# Substitutions in a minibinder against ribosomal protein bS6

The target was bS6, a protein of the small ribosomal subunit, from Candidatus Coatesbacteria. The site lay across its β-strands and an adjoining loop.

Target sequence: MRDYETTVVLSPELEADRLEAKLDGLRQLFGEGVEIKDQGVQKLAYPINHHTQARYLMVFHKNEPERIADIEAKLRLDESVIRFLTCRGE

Starting 67-residue minibinder: MSLVERIRKIIESKKPVEQIKKEVKQELKSVKEPKRVAKKVIKSFAGDKELGVKALLILIDVAEEMQ

This is the structural model for those sequences.
Amino acid sequence: MRDYETTVVLSPELEADRLEAKLDGLRQLFGEGVEIKDQGVQKLAYPINHHTQARYLMVFHKNEPERIADIEAKLRLDESVIRFLTCRGE
Amino acid sequence: MSLVERIRKIIESKKPVEQIKKEVKQELKSVKEPKRVAKKVIKSFAGDKELGVKALLILIDVAEEMQ
């Protein structure tokens, strides 16, 4: 088990109900004990897929290093996830 | 000037985003752990949300292209 920080950049178009469902899905993906800090919608420095804003989530989680590739593969397939970056926690 | 400082200055520049990505990729070309350097650069912008977001987007794309 290691500490990780994943920044998840979400589409800003999620309504409240869909956002809650997305957050629940992310909690299941990252595993028990995950902490998600919603940084809110922020302006993008440049447009991505015609979006000028995106929601930023800071995800703090503990996982086996072997699980990271699977987690990232699933994030890559998620249409509401614009970008993500995983770093080891210190 | 440190690697982190050089990359910060590239990201702060008013060049087109594609040029910024090219220059950041060049700086990271010989780095053993580019994701670690990227994390340091992103954290160095903690006091400036707009530059922090710009840095994050650029560094994610560069890191993916280097895989």
């Amino acid at each position: 088990m290691r500490d990780y920080e994943t920044t998840v950049v979400l589409s800003p178009e999620l309504e409240a109900d869909r956002l809650e469902a997305k957050l629940d899905g992310l909690r299941q993906l990252f595993g028990e004990g995950v902490e998600i800090k919603d940084q809110g919608v922020q302006k993008l420095a440049y447009p991505i897929n015609h979006h000028t804003q995106a929601r930023y989530l800071m995800v703090f989680h503990k996982n086996e290093p072997e699980r990271i590739a699977d987690i990232e593969a699933k994030l890559r397939l998620d249409e509401s996830v614009i970008r993500f970056l995983t770093c080891r926690g210190e | 000037m440190s690697l982190v400082e050089r990359i910060r200055k590239i990201i702060e520049s008013k060049k087109p985003v594609e040029q910024i990505k090219k220059e950041v990729k060049q700086e990271l070309k010989s780095v053993k752990e580019p994701k670690r350097v990227a994390k340091k650069v992103i954290k160095s912008f903690a006091g400036d949300k707009e530059l922090g977001v710009k840095a994050l987007l650029i560094l994610i794309d560069v890191a993916e292209e280097m895989q």

Residues below are the binder's unless marked as the target's. Initially, helix 4 supplied most of the interface: L57 lay against target loop residues L44, Y46 and I48, I60 covered target strand residues R83, F84 and L85, and D61 formed a salt bridge with target R83.

All structures and outcomes were computed, with nothing measured in the laboratory. Each design was built on and compared with the incumbent, the best design so far.

## V17→P + K35→R + K54→L + E64→Y

Predicted affinity for V17→P + K35→R + K54→L + E64→Y rose sharply, making this design the incumbent. In helix 4, Y64 settled against target R83 and F84, where glutamate had made no steady contact. In helix 3, R35 replaced a glancing contact with packing on target L85 and a hydrogen bond to the target's T86 backbone. P17, in helix 2, met target A45 instead of Y46, while position 54 nearly lost target A45. The aromatic ring and longer basic side chain plausibly helped, although neither was isolated.

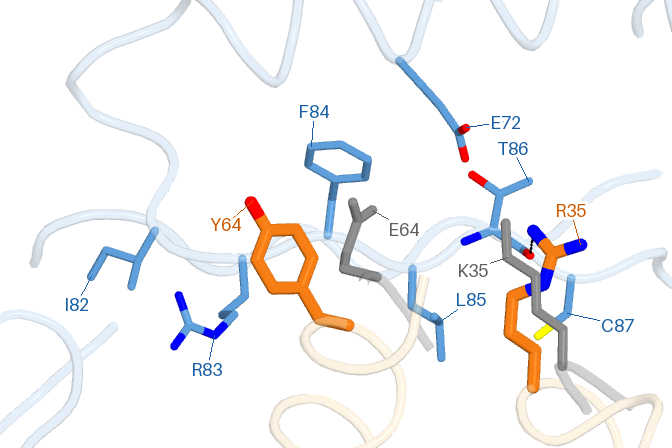
K35→R and E64→Y near target R83, F84, L85 and T86, with old side chains gray, new ones orange and target residues blue. Only one of the repeated predictions is pictured each time, with dashes for its possible hydrogen bonds; the text goes by what most predictions agree on, which may be fewer bonds.

## L57→K + Y64→M

For L57→K + Y64→M, the result was a large deterioration in modelled binding. K57 gave up leucine's packing on target L44, A45 and Y46, reaching target Y56 and the K43 backbone instead. M64 kept tyrosine's partners. Placing a charge at the hydrophobic loop was therefore the likelier cause.

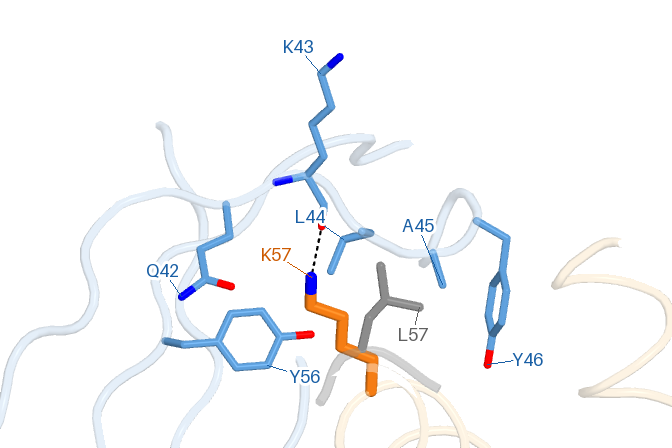
L57→K beside target K43, L44, A45, Y46 and Y56.

## Q67→K

According to the prediction, the Q67→K design bound far worse than the incumbent. The terminal glutamine had hydrogen-bonded to the target's F84 backbone, whereas the lysine design could not be placed reliably. Repulsion from nearby target arginines was one possible reason.

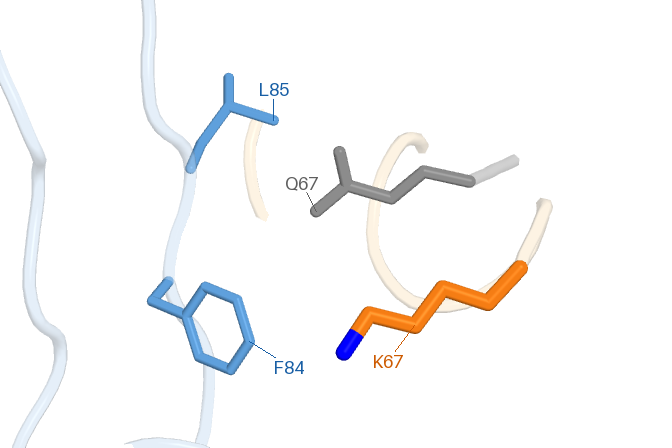
Q67→K laid onto the earlier pose, near target F84 and L85.

## K21→E + L56→F + I58→M + I60→A

With K21→E + L56→F + I58→M + I60→A, the computed association was far weaker than the incumbent's, and no dependable arrangement emerged. K21 and I58 had rested on target Y46, L56 on target Y56, and I60 on target T7 and L85. Alanine probably removed useful hydrophobic bulk, but any of the four substitutions could have contributed.

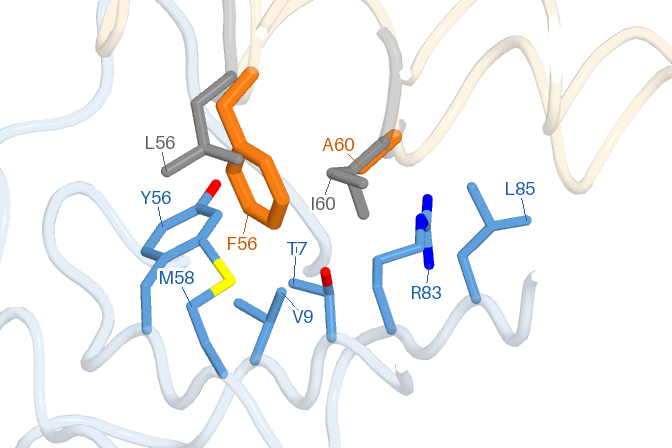
L56→F and I60→A laid onto the earlier pose, near target T7, Y56 and L85.

## P17→Y

Owing to P17→Y, the predicted complex weakened greatly. Proline had sat against target A45; with tyrosine, the binder's position became uncertain. The contacts did not reveal why.

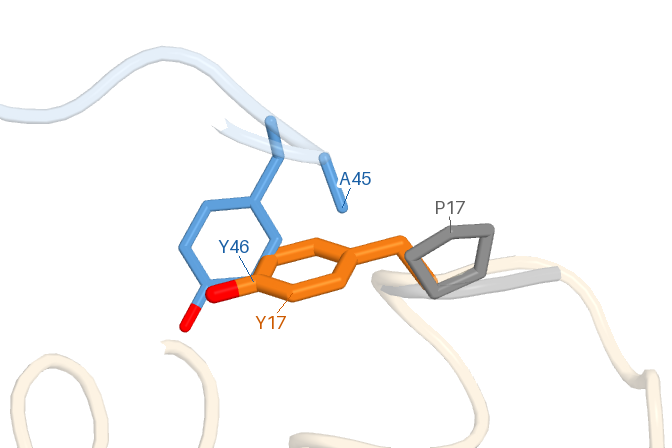
P17→Y superimposed on the earlier pose, beside target A45 and Y46.

## P17→V + R35→K + V62→K + Y64→K

Predicted affinity for P17→V + R35→K + V62→K + Y64→K fell steeply, leaving no convincing pose. V62 had lacked steady contacts, but P17 had engaged the target's loop, and R35 and Y64 its strand. Exchanging an aromatic ring for a positive charge beside target R83 may have been especially unfavorable.

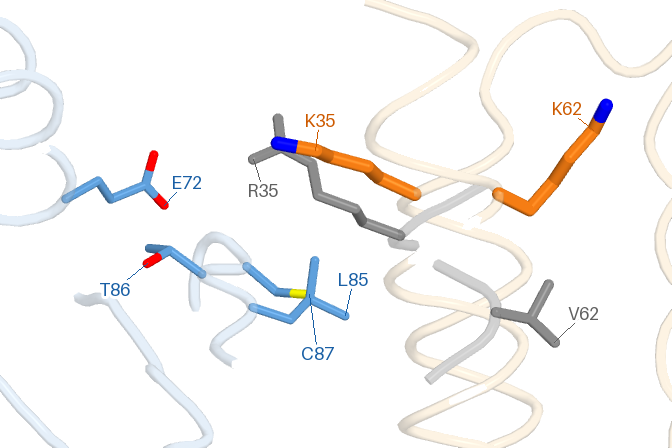
R35→K and V62→K, with target E72, L85, T86 and C87.

## R35→K + Y64→E

For R35→K + Y64→E, the finding was much poorer predicted binding, without a reliable pose. Restoring these starting residues removed the arginine at target L85 and T86 and the ring at target R83 and F84. This suggested that at least one had contributed to the earlier gain.

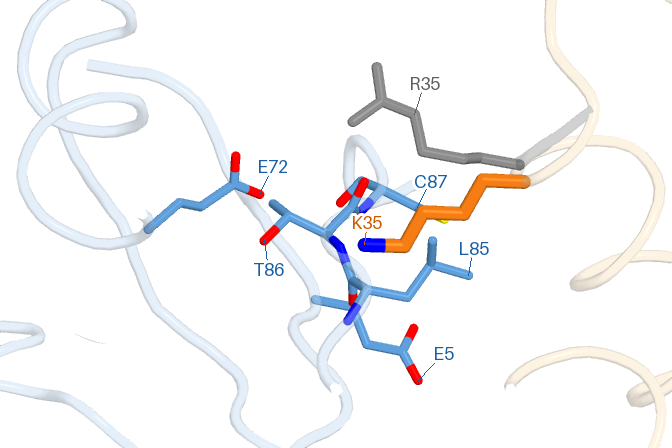
R35→K laid onto the earlier pose, near target E72, L85 and T86.

## K22→E + K49→E

The K22→E + K49→E design was predicted to bind better and became the incumbent. Neither position, in helices 2 and 4 respectively, contacted the target steadily before or after. Elsewhere, R35 gained a salt bridge with target E72 and I60 reached target V9 and R83, while A63, E65 and Q67 lost contacts with the target's strand. Added negative charge may have suited the arginine-bearing site, but any such effect was indirect.

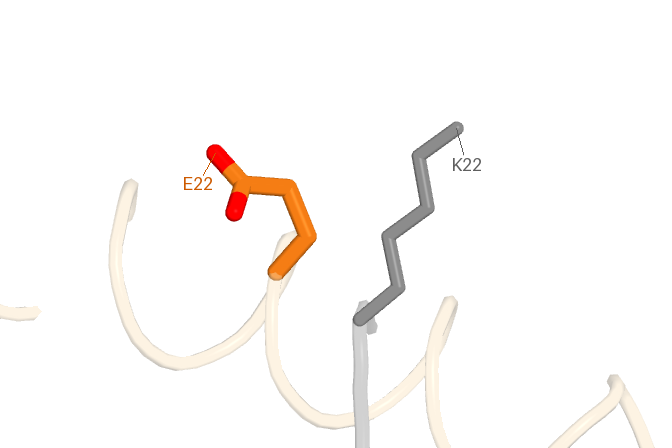
K22→E, with no target residue close enough to draw.

## V53→S

With V53→S, the modelled interaction was stronger than the incumbent's, and the substitution was kept. Valine had by then no steady partner, whereas serine hydrogen-bonded from helix 4 to target Q42. A small hydroxyl side chain apparently suited this polar neighbor, although Y64 lost a hydrogen bond to target R76.

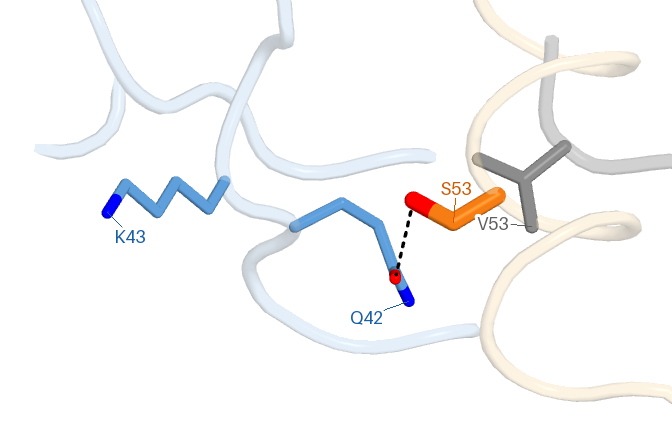
V53→S beside target Q42 and K43.

## S53→Q + L56→K + A63→Y + Y64→S

Following S53→Q + L56→K + A63→Y + Y64→S, the computed complex weakened greatly. Q53 still hydrogen-bonded to target Q42 and added the K43 backbone, and Y63 stayed on target L85. However, K56 only grazed target Y56 and M58, and S64 only grazed target R83. Losing leucine and tyrosine packing probably outweighed the new hydrogen bond.

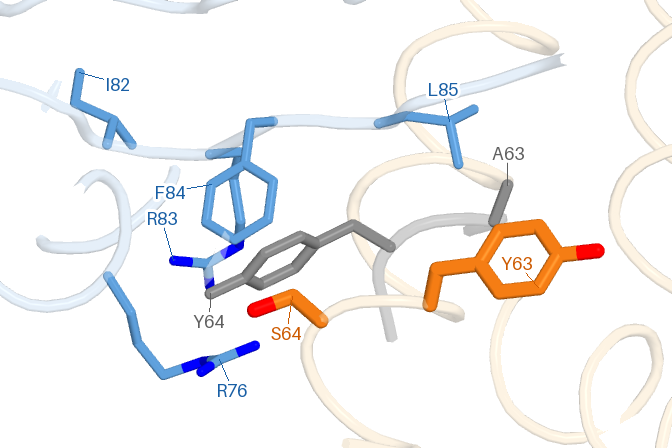
Y64→S and A63→Y near target R83, F84 and L85.

## P17→E + R35→Y + D48→N + Y64→R

Expected affinity for P17→E + R35→Y + D48→N + Y64→R dropped sharply, and the binder's placement was unresolved. Loop residue D48 had made no steady contact. Suspicion thus fell on the other substitutions, which put a charge by target A45, removed the arginine bonded to target T86, and risked repelling target R83.

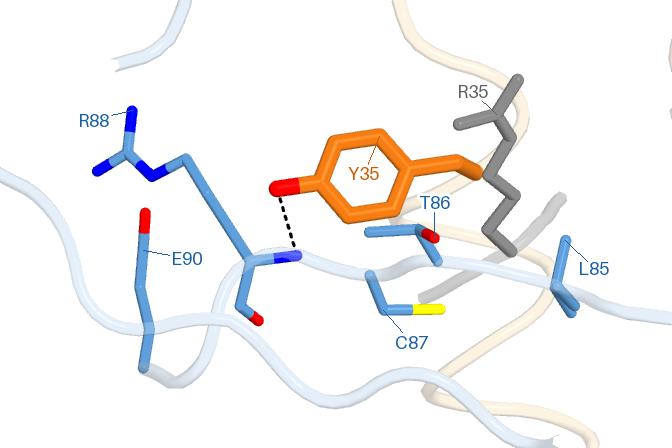
R35→Y near target L85, T86, C87 and R88.

## E12→K + P17→W + R36→K + A63→L

For E12→K + P17→W + R36→K + A63→L, the result was improved predicted binding, and all four were carried forward. W17 lay against target Y46 and P47 instead of A45, while L54 gained target A45 and Y46. L63 offered target L85 a larger hydrophobic group. Positions 12 and 36 remained without steady contacts, making W17 and L63 the likelier contributors. Given tyrosine's earlier result, aromatic character alone could not explain a benefit at position 17.

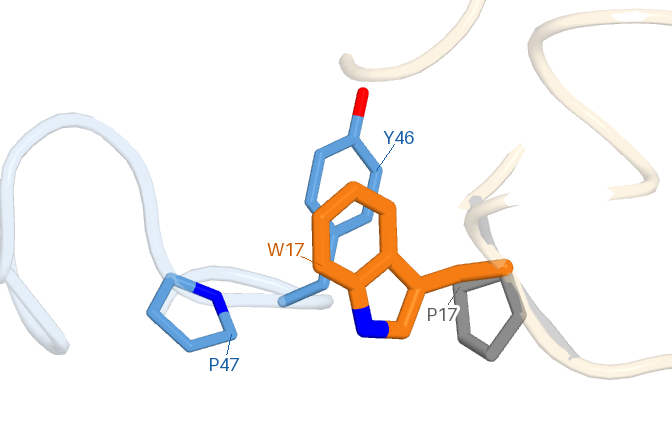
P17→W beside target Y46 and P47, with the old binder laid onto the new pose.

## I42→A + S53→V + I58→K + Q67→W

According to the prediction, I42→A + S53→V + I58→K + Q67→W bound far worse than the incumbent, with no trustworthy pose. I42 (helix 3), S53 and Q67 had only brushed the target in that incumbent, whereas I58 had packed on target Y46. A charge there was a plausible cause, as was destabilizing the binder's fold by shortening I42.

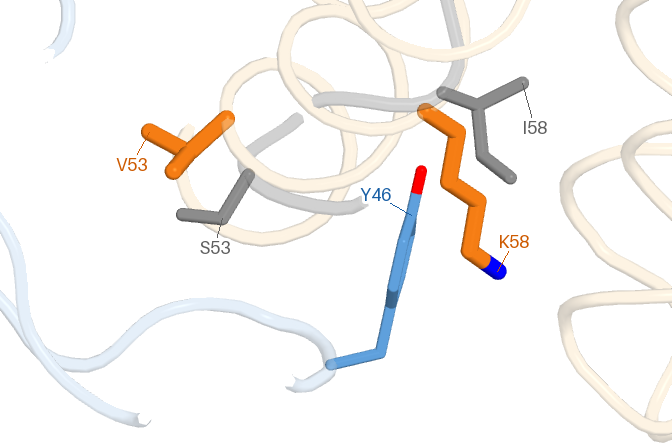
S53→V and I58→K laid onto the earlier pose, with target Y46.

## L57→M + I60→M + L63→M + Q67→R

With L57→M + I60→M + L63→M + Q67→R, the modelled association was weaker than the incumbent's. M60 and M63 retained their partners, but M57 lost target L44 and A45, and R67 brought a like charge near target R76. Flexible methionine may have fitted the loop less snugly, with repulsion adding to the cost.

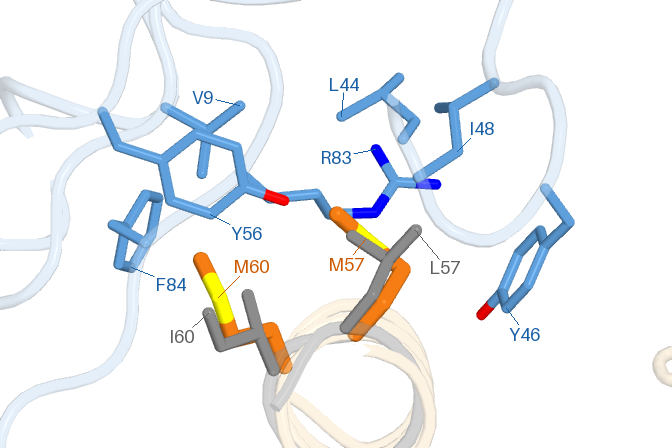
I60→M and L57→M among target V9, L44, Y46, I48 and F84.

## K21→M + I60→L + L63→I + E65→L

Owing to K21→M + I60→L + L63→I + E65→L, the predicted complex weakened. M21 removed a positive charge near target R83, and contacts at 63 and 65 were unchanged. However, L60 lost target V9 and R83, and W17 lost target P47. Isoleucine's branching may have matched the strands better than leucine's.

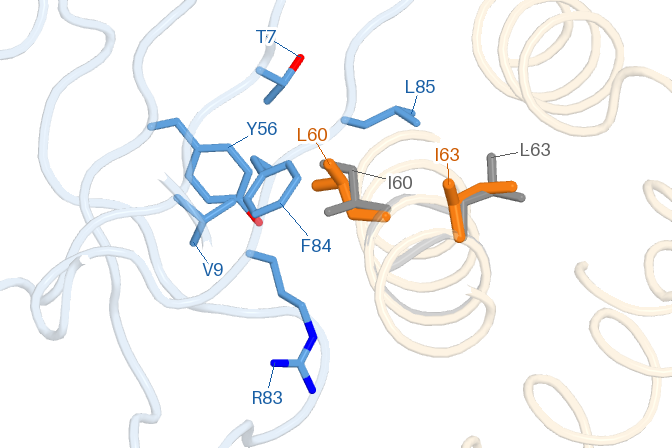
I60→L and L63→I near target T7, V9, R83 and L85.

## Y64→F

Predicted affinity for Y64→F stayed about the same, so the incumbent was retained. Phenylalanine preserved the packing on target R76, R83 and F84, and its backbone still hydrogen-bonded to target R76. The tyrosine hydroxyl therefore appeared dispensable.

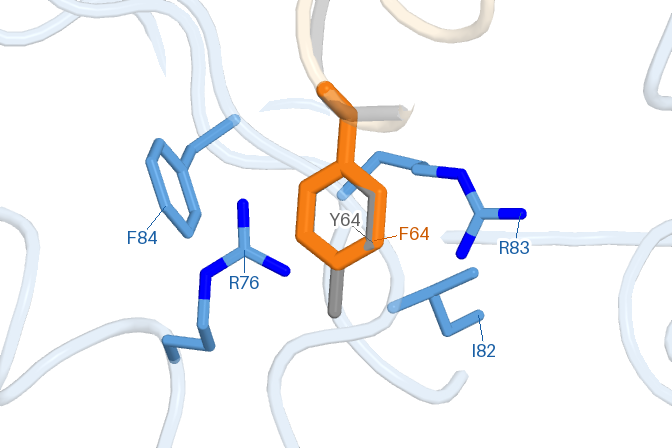
Y64→F against target R76, R83 and F84.

## The final design and the target's preferences

The best design, predicted to bind far better than the start and with a confidently modelled interface, carried E12→K + V17→W + K22→E + K35→R + R36→K + K49→E + V53→S + K54→L + A63→L + E64→Y.

Final sequence: MSLVERIRKIIKSKKPWEQIKEEVKQELKSVKEPRKVAKKVIKSFAGDEELGSLALLILIDVLYEMQ

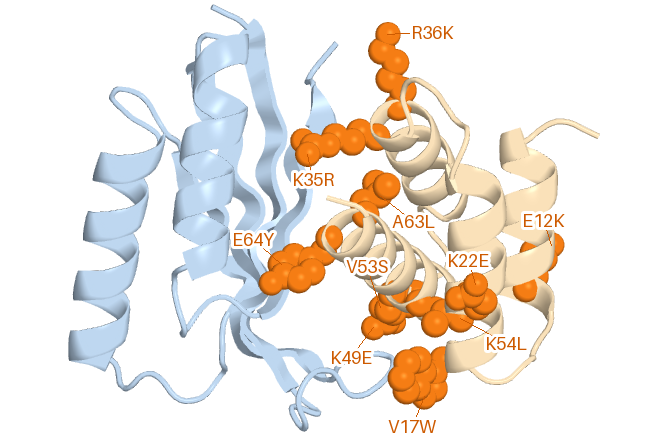
The final complex, with the target pale blue, the binder pale orange and side chains differing from the start as orange spheres.

The predictions favored a hydrophobic face on helix 4 spanning two patches. L54, L57 and I58, joined by W17, covered the target's loop around Y46. L56, I60, L63 and an aromatic ring at 64, either tyrosine or phenylalanine, covered its strands. Polar contacts bordered this face: D61 paired with target R83, and R35 with target E72 and the T86 backbone. Serine at 53 and the glutamate pair at 22 and 49 were also favored, despite making little or no final contact.

The predictions disfavored tyrosine at 17 and lysine at 67 as single substitutions. With less certainty, because the changes came in groups, they also disfavored lysine at 56, 57 or 58, replacing R35 or I60, and losing the ring at 64.